# Nanobody designs against a Nonomuraea DUF4158 domain-containing protein

Target sequence: MARAPDEDELIEHWLLIGKEPDLLIGRADPSKLALALWLKFFAQHGRFPEGRSELPDEVVAFVAAQVKSPPPS

Starting nanobody, numbered sequentially like the target: QVQLVESGGGLVQAGGSLRLSCAASGFTLDDAAVAWYRQAPGKEREWVAAILMFSGSTRYADSVKGRFTISRDNAKNTVYLQMNSLKPEDTAVYYCNVRRLGPGLGSDSYWGQGTQVTVSA

The two are predicted to dock like this:
């Protein structure tokens, strides 16, 4: 069951880092958020989420902000 | 229409190798998550390996680490499972499972019909 992570957990596990933002370039449709969530979930758990209930709203919002406003450069 | 075709199974002696293929038609695997599962007679189906197609990230069950390698060929819309150092305990029907993105952060799941792998002592 998904729980609300604190800010340290969001940064540690759900921040797109290194080459990860580059994997999403050219994916400007609704799939971009979903792929980013799958990427980070898979990195943490070695599996894919069974459903939406495994993705807390705070996690979805945190990742969504990153894909909407990618860092400059 | 979505189809998954597994191939590459067969009979092999212990210590041998096989390469399984899972080829998709009717949709692209570019954004899919692909996993291999196996089921031996009288046992529950168990997860073996997985790959996230768009990133190339992989994971393996402990029982196969160092022996099996999952890989992709996006141009052929195909995922492979290279199985080395096979043991009789690897004898099972191997299934390909594909999860593709659906609306609203959901996913659709598709299974192949399976390919038999038999490893003789």
């Amino acid at each position: 069951m998904a729980r609300a992570p604190d800010e340290d957990e969001l940064i540690e596990h759900w921040l797109l880092i290194g080459k990860e933002p580059d994997l999403l370039i050219g994916r400007a449709d609704p799939s971009k958020l979903a792929l980013a969530l799958w990427l980070k979930f898979f990195a943490q758990h070695g599996r894919f989420p069974e459903g939406r209930s495994e993705l807390p709203d705070e996690v979805v919002a945190f990742v969504a902000a990153q894909v909407k406003s990618p860092p400059p450069s | 229409q979505v189809q998954l075709v597994e191939s590459g199974g067969g009979l092999v002696q212990a210590g041998g190798s096989l390469r399984l293929s899972c080829a998709a038609s009717g949709f692209t695997l570019d954004d899919a998550a692909v996993a291999w599962y196996r089921q031996a007679p009288g046992k529950e189906r168990e997860w073996v390996a997985a790959i996230l197609m768009f990133s190339g990230s992989t994971r393996y069950a402990d029982s196969v680490k160092g022996r099996f390698t999952i890989s992709r060929d996006n141009a052929k819309n195909t995922v492979y499972l290279q199985m080395n150092s096979l043991k009789p305990e690897d004898t099972a029907v191997y299934y390909c499972n594909v999860r593709r993105l659906g609306p609203g952060l959901g996913s659709d799941s598709y299974w192949g019909q399976g390919t038999q792998v038999t490893v003789s002592a």

All structures and effects on binding described here were computed rather than measured, and may be mistaken.

## The aromatic face of the target

Design 1, Ala50Phe + Ser57Ile, had lower predicted affinity than the starting nanobody, which remained the current lead. Both original side chains had rested against target Phe42. Larger groups may have crowded that ring, but the variant could not be placed reliably on the target, so its contacts were unknown.

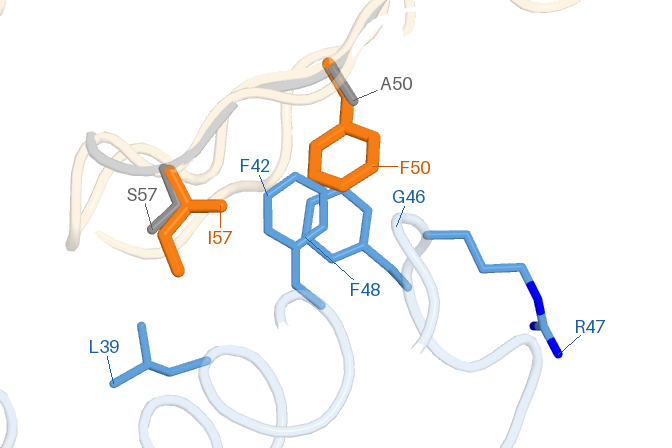
Ala50Phe + Ser57Ile superposed on the earlier pose near target Phe42 and Phe48, with old side chains gray, new ones orange and target residues blue, as in all close-ups. Each close-up shows one of several predicted models, with close polar atoms joined by dashes; the description keeps to bonds found in a majority of the models.

Design 2 combined Asp31Arg + Ala33Val + Phe54Trp + Ser107Phe and was inferior by the score. It too lacked a dependable binding mode. Binder Asp31 had formed a salt bridge with target Arg27, so an arginine there could have replaced attraction with repulsion. The other mutations enlarged side chains already touching the target: Ala33 and Ser107 at target Trp38, and Phe54 at a cluster of target leucines.

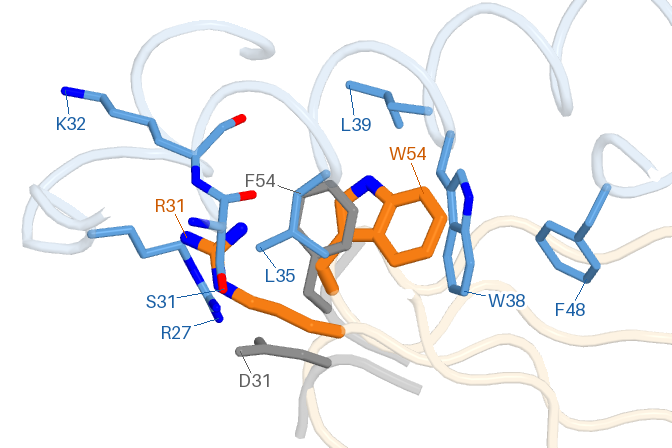
Phe54Trp and Asp31Arg superposed on the earlier pose, near target Arg27, Leu35 and Leu39.

With Ser57Ala + Arg59Met + Arg99Lys + Leu105Val, design 3 had lower predicted affinity and an uncertain placement. Binder Arg59 had hydrogen-bonded to the backbone of target Phe42 and Ala43, which methionine could not reproduce, and binder Arg99 to that of target Pro49. Binder Leu105 had lain against target Ala34, Leu37, Arg52 and Val60, a site that valine may have been too short to fill.

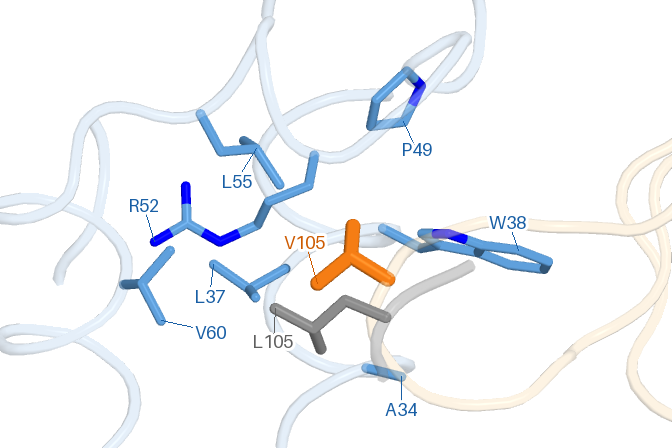
Leu105Val with target Ala34, Leu37, Arg52 and Val60.

Design 4, Ala33Asn + Gly56Asp + Arg99Gln + Ser107Tyr, was inferior by the score, and its orientation was unresolved. Binder Ala33 had sat against target Trp38 and Phe48, where a larger, polar amide may have fitted poorly. Glutamine also lacked the reach and charge of binder Arg99, while binder Gly56 had made no consistent contact.

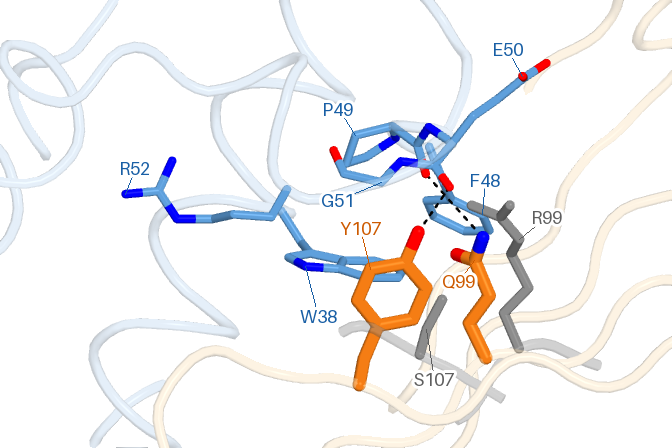
Ser107Tyr and Arg99Gln near target Trp38, Phe48, Pro49 and Glu50.

## The surface around target Leu35 and Leu39

For design 5, Asp31Leu + Leu52Met + Phe54Tyr + Leu101Phe, predicted affinity was lower and no trustworthy complex emerged. The mutations removed the acidic partner of target Arg27 and altered three hydrophobic contacts. Binder Phe54 had lain among target Leu23, Leu24, Leu35 and Leu39, which offered little to a tyrosine hydroxyl. Binder Leu52 and Leu101 had both touched target Trp38.

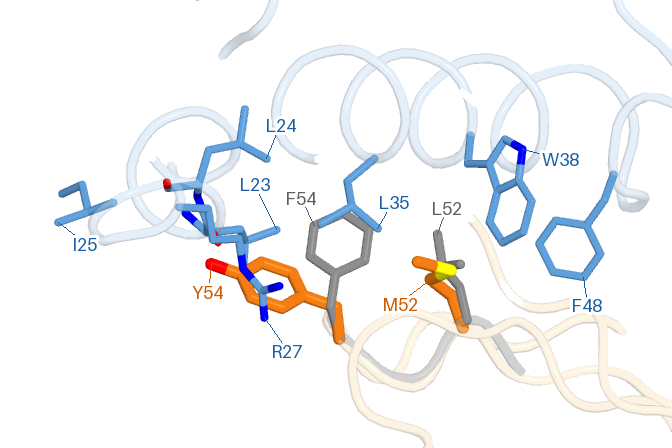
Phe54Tyr and Leu52Met superposed on the earlier pose, near target Leu23, Leu24, Leu35 and Trp38.

Design 6, Arg100Val + Leu101Pro, had higher predicted affinity and became the current lead. Binder position 100 only grazed target Trp38, before and after. Binder Pro101 kept the leucine's contacts with target Ala34 and Trp38 but gave up Leu35. Added contact at these positions therefore did not explain the gain. Proline may have stiffened CDR3 in a suitable shape, although the two mutations were not separated.

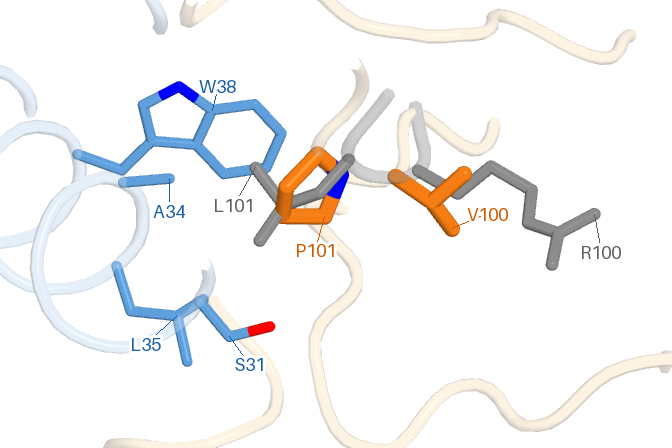
Leu101Pro and Arg100Val beside target Ala34, Leu35 and Trp38.

Design 7 added Asp31Gln + Ala33Ile + Phe54Val + Val100Ile and was far inferior to the current lead by the score. It had no reliable position on the target. Glutamine could not preserve the salt bridge with target Arg27, isoleucine at binder position 33 added bulk where alanine had met target Trp38 and Phe48, and valine had much less reach than binder Phe54. Any of these could have contributed.

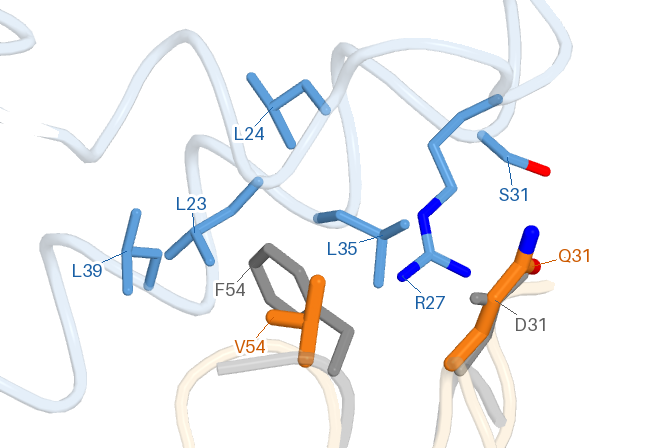
Phe54Val and Asp31Gln with target Leu23, Leu24, Arg27 and Leu35.

Leu52Ile + Arg99Lys gave design 8 lower predicted affinity, with an uncertain binding mode. Binder Leu52 had nestled among target Trp38, Leu39, Phe42 and Phe48, and binder Arg99 had bonded to the backbone of target Pro49. Both mutations preserved chemical class, suggesting that shape or hydrogen-bond geometry mattered at one or both sites.

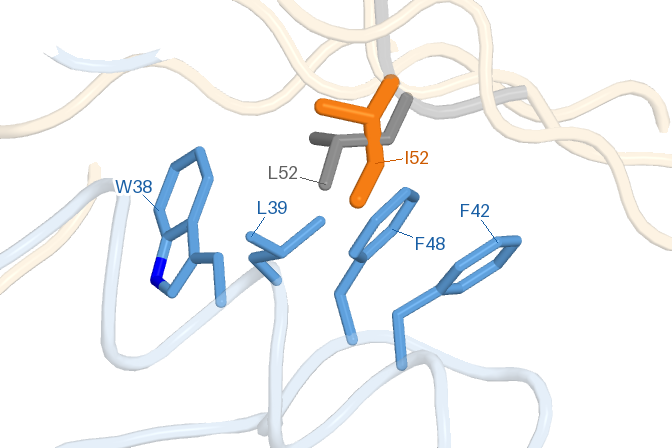
Leu52Ile among target Trp38, Leu39, Phe42 and Phe48.

## The CDR2 and CDR3 contacts

In design 9, Leu52Ile + Ser57Thr + Arg59Ile + Ser107Asp, predicted affinity was much lower. No credible complex was obtained. Three β-branched residues replaced side chains that had met target Phe42, and the backbone hydrogen bonds of binder Arg59 were no longer possible. Aspartate also put a charge where binder Ser107 had touched target Trp38, a plausible further cost.

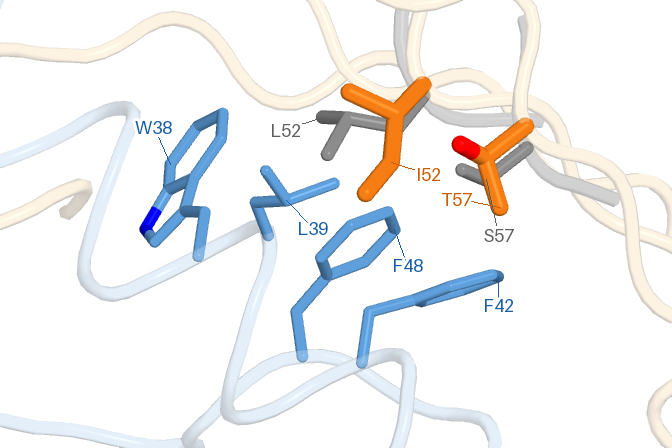
Leu52Ile and Ser57Thr near target Trp38, Leu39, Phe42 and Phe48.

Design 10, Asp31Asn + Leu52Phe + Arg99Val + Leu105Met, was markedly inferior by the score and could not be positioned with confidence. It removed both the charge facing target Arg27 and the hydrogen-bond donor for target Pro49. It also reshaped two hydrophobic contacts, including that of binder Leu105 with target Leu33, Ala34, Leu37, Arg52 and Val60. The individual effects could not be distinguished.

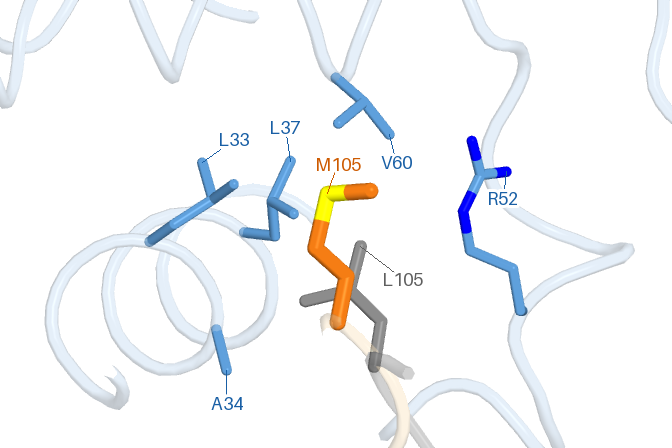
Leu105Met with target Leu33, Ala34, Leu37, Arg52 and Val60.

Design 11 carried Ala33Gly + Phe54Ile, had much higher predicted affinity and became the current lead. Binder Gly33 only brushed target Trp38 and Phe48, against which alanine had packed. Binder Ile54 retained the phenylalanine's contacts with target Leu23, Arg27 and Leu35, but not Leu24 or Leu39. Elsewhere, binder Ala50 gained target Phe48 and binder Arg99 gained target Trp38, while binder Pro101 lost target Ala34. The smaller side chains may together have let the nanobody settle more closely onto the aromatic face.

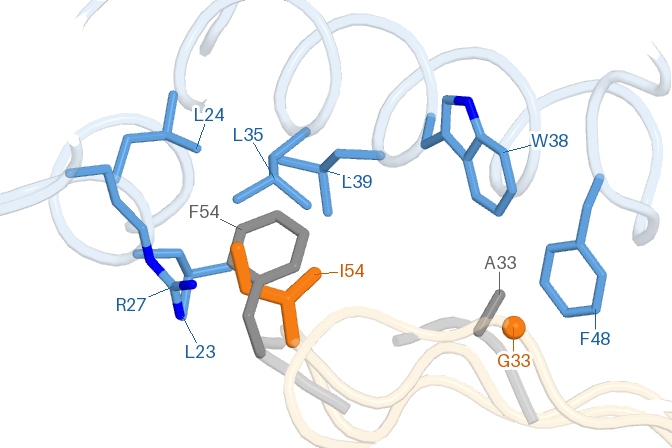
Phe54Ile and Ala33Gly with target Leu23, Arg27, Leu35, Trp38 and Phe48.

Predicted affinity for design 12, Ala50Gly + Ile51Val + Val100Phe + Leu105Lys, was lower than for the current lead. Binder Gly50 lost target Phe48 and kept only a glancing contact with Phe42, while binder positions 51 and 100 stayed marginal. Binder Lys105 made no consistent contact, whereas leucine had occupied a largely nonpolar site and formed a backbone-to-backbone hydrogen bond with target Arg52. Binder Ser107 also left target Trp38. New contacts from binder Pro101 to target Ala34 and Leu35 apparently did not compensate.

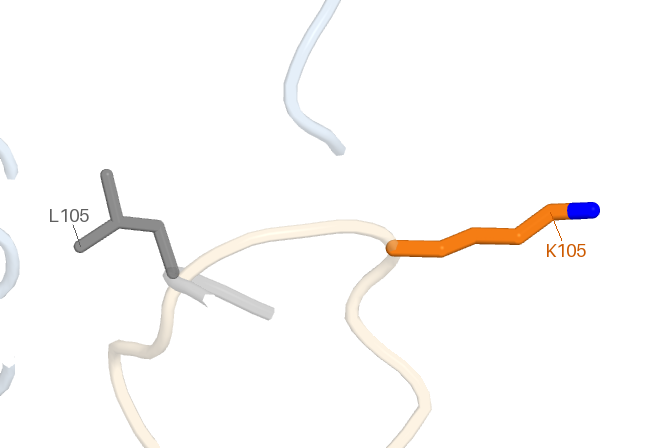
Leu105Lys with the earlier binder superposed on the new pose, and no target residue near enough to be drawn.

Design 13, Met53Val + Gly102Leu + Gly104Asp + Ser107Phe, was superior by the score and became the current lead. Binder position 53 stayed out of steady contact, Leu102 grazed target Ala34, and Asp104, like the glycine before it, only skimmed target Arg52. Binder Ser107 had touched target Trp38 and hydrogen-bonded to the backbone of target Pro49 and Glu50. Phenylalanine traded those bonds for packing against both Trp38 and Glu50. The ring may have helped, as may replacing two flexible glycines, but Ser107Phe had also appeared in the inferior design 2 and was never tested alone.

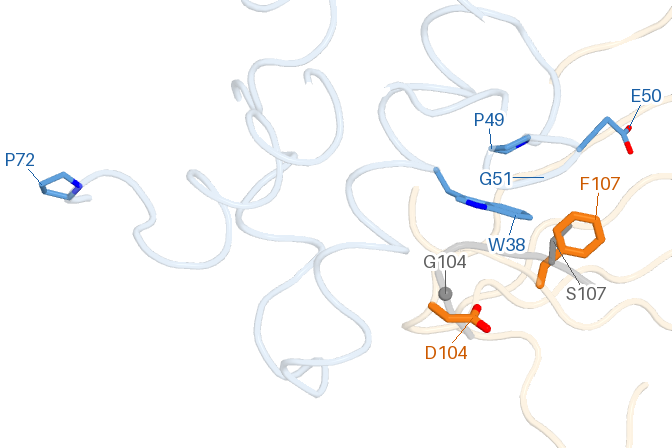
Ser107Phe and Gly104Asp near target Trp38, Pro49, Glu50 and Gly51.

## The CDR1 and CDR2 side of the interface

Gly33Arg + Ile51Leu left design 14 with much lower predicted affinity than the current lead. Binder Arg33 packed against target Trp38 and Phe48, and binder Pro101 regained target Ala34. However, binder Ala50 lost target Phe48, and Leu51 lacked even the light contacts of isoleucine. This partly reversed the shifts seen in design 11, consistent with a side chain at binder position 33 acting as a wedge.

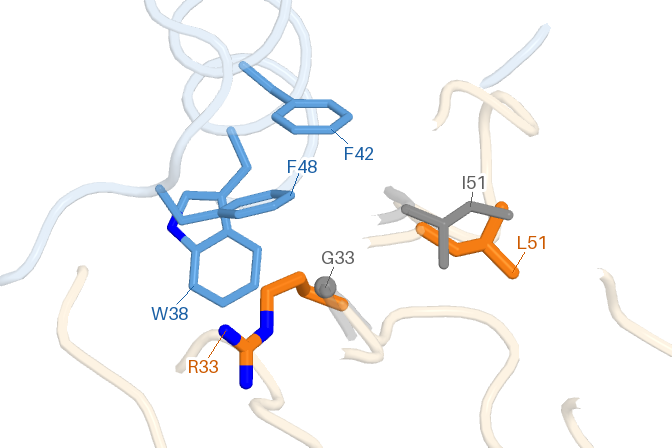
Gly33Arg and Ile51Leu with target Trp38, Phe42 and Phe48.

Design 15, Asp31Trp + Ile51Arg + Ser57Asp + Thr58Arg, was far inferior by the score. Binder Trp31 lay against target Arg27 and Leu35, but the salt bridge was gone. The other three positions kept their contacts, which were marginal for 51 and 58, while bringing charges near target Phe42. The lost ion pair and these charges beside a nonpolar ring were both plausible causes.

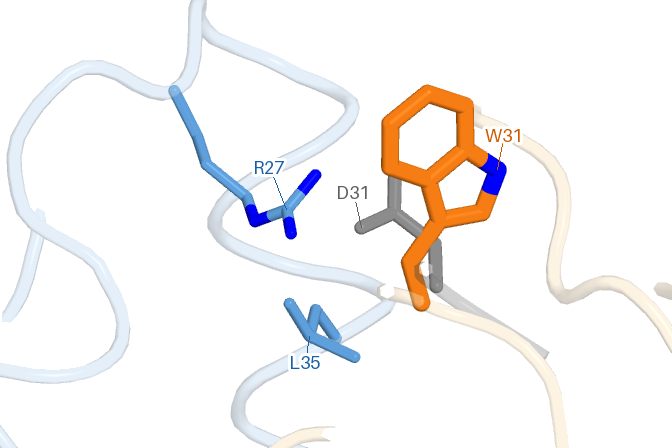
Asp31Trp beside target Arg27 and Leu35.

With Ile54Thr + Pro101Leu, design 16 had much lower predicted affinity. Binder Thr54 kept target Leu35 but lost Leu23 and Arg27, suggesting that it was too short and polar for this patch. Restoring binder Leu101 added target Ala34 and Leu35 to the Trp38 contact, yet removed any rigidity that proline had supplied.

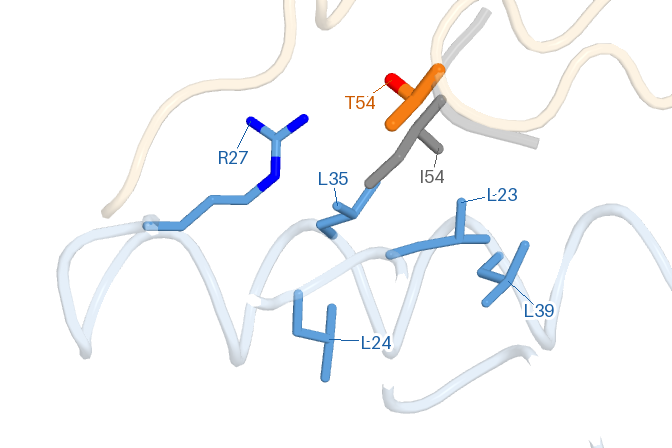
Ile54Thr with target Leu23, Leu24, Arg27, Leu35 and Leu39.

Design 17, Asp31Tyr + Arg59Leu, was substantially inferior by the score. Binder Tyr31 packed against target Arg27 and Leu35 without the salt bridge. Binder Leu59 kept only target Gly46, losing the arginine's contact with target Phe42 and its hydrogen bond to the Ala43 backbone. Nonpolar packing appeared to be a poor substitute for these polar interactions.

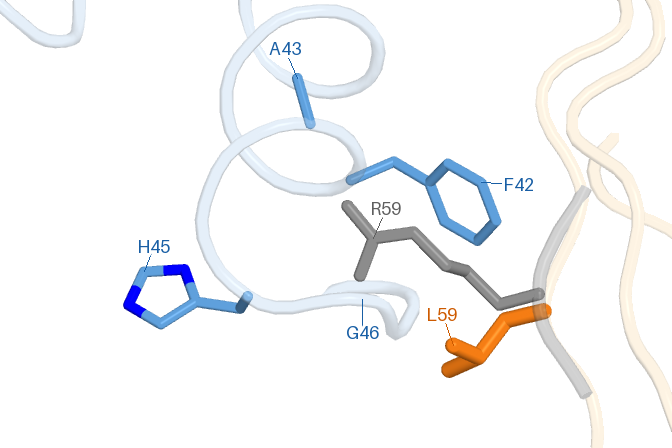
Arg59Leu near target Phe42, Ala43 and Gly46.

## The complex and the target's preferences

Design 13 was the best overall, carrying Ala33Gly + Met53Val + Phe54Ile + Arg100Val + Leu101Pro + Gly102Leu + Gly104Asp + Ser107Phe. Its predicted affinity was much higher than that of the starting nanobody, although its interface was modelled with only moderate confidence.

Final sequence: QVQLVESGGGLVQAGGSLRLSCAASGFTLDDAGVAWYRQAPGKEREWVAAILVISGSTRYADSVKGRFTISRDNAKNTVYLQMNSLKPEDTAVYYCNVRVPLPDLGFDSYWGQGTQVTVSA

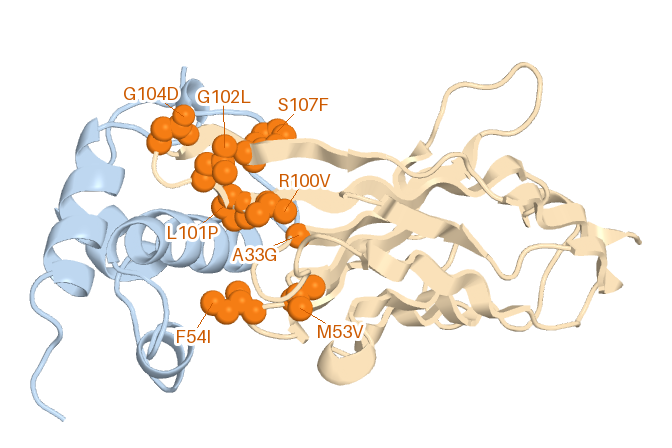
The whole final complex, with the target pale blue, the binder pale orange and side chains that differ from the start as orange spheres.

Because mutations were always combined, preferences at individual positions remained inferences. The predictions favored a close fit over target Trp38, Phe42 and Phe48, with glycine at binder position 33 leaving room, small Ala50 and Ser57 against the rings, and Leu52 among them. Binder Pro101 and Phe107 added further cover for target Trp38. On either side, the predictions favored medium-sized aliphatic residues: binder Ile54 against target Leu23 and Leu35, and binder Leu105 in the site lined by target Leu33, Ala34, Leu37 and Val60.

Three charged binder residues complemented this packing in the final model. Asp31 paired with target Arg27, Arg59 bonded to the backbone of target Ala43, and Arg99 formed a salt bridge with target Glu50 while lying against Trp38. Every design that replaced one of them, or binder Leu52 or Leu105, was inferior by the score. The predictions thus favored keeping those five residues and avoiding bulk at binder position 33, new charges beside the target's aromatic rings, and short or polar side chains at binder positions 54 and 105.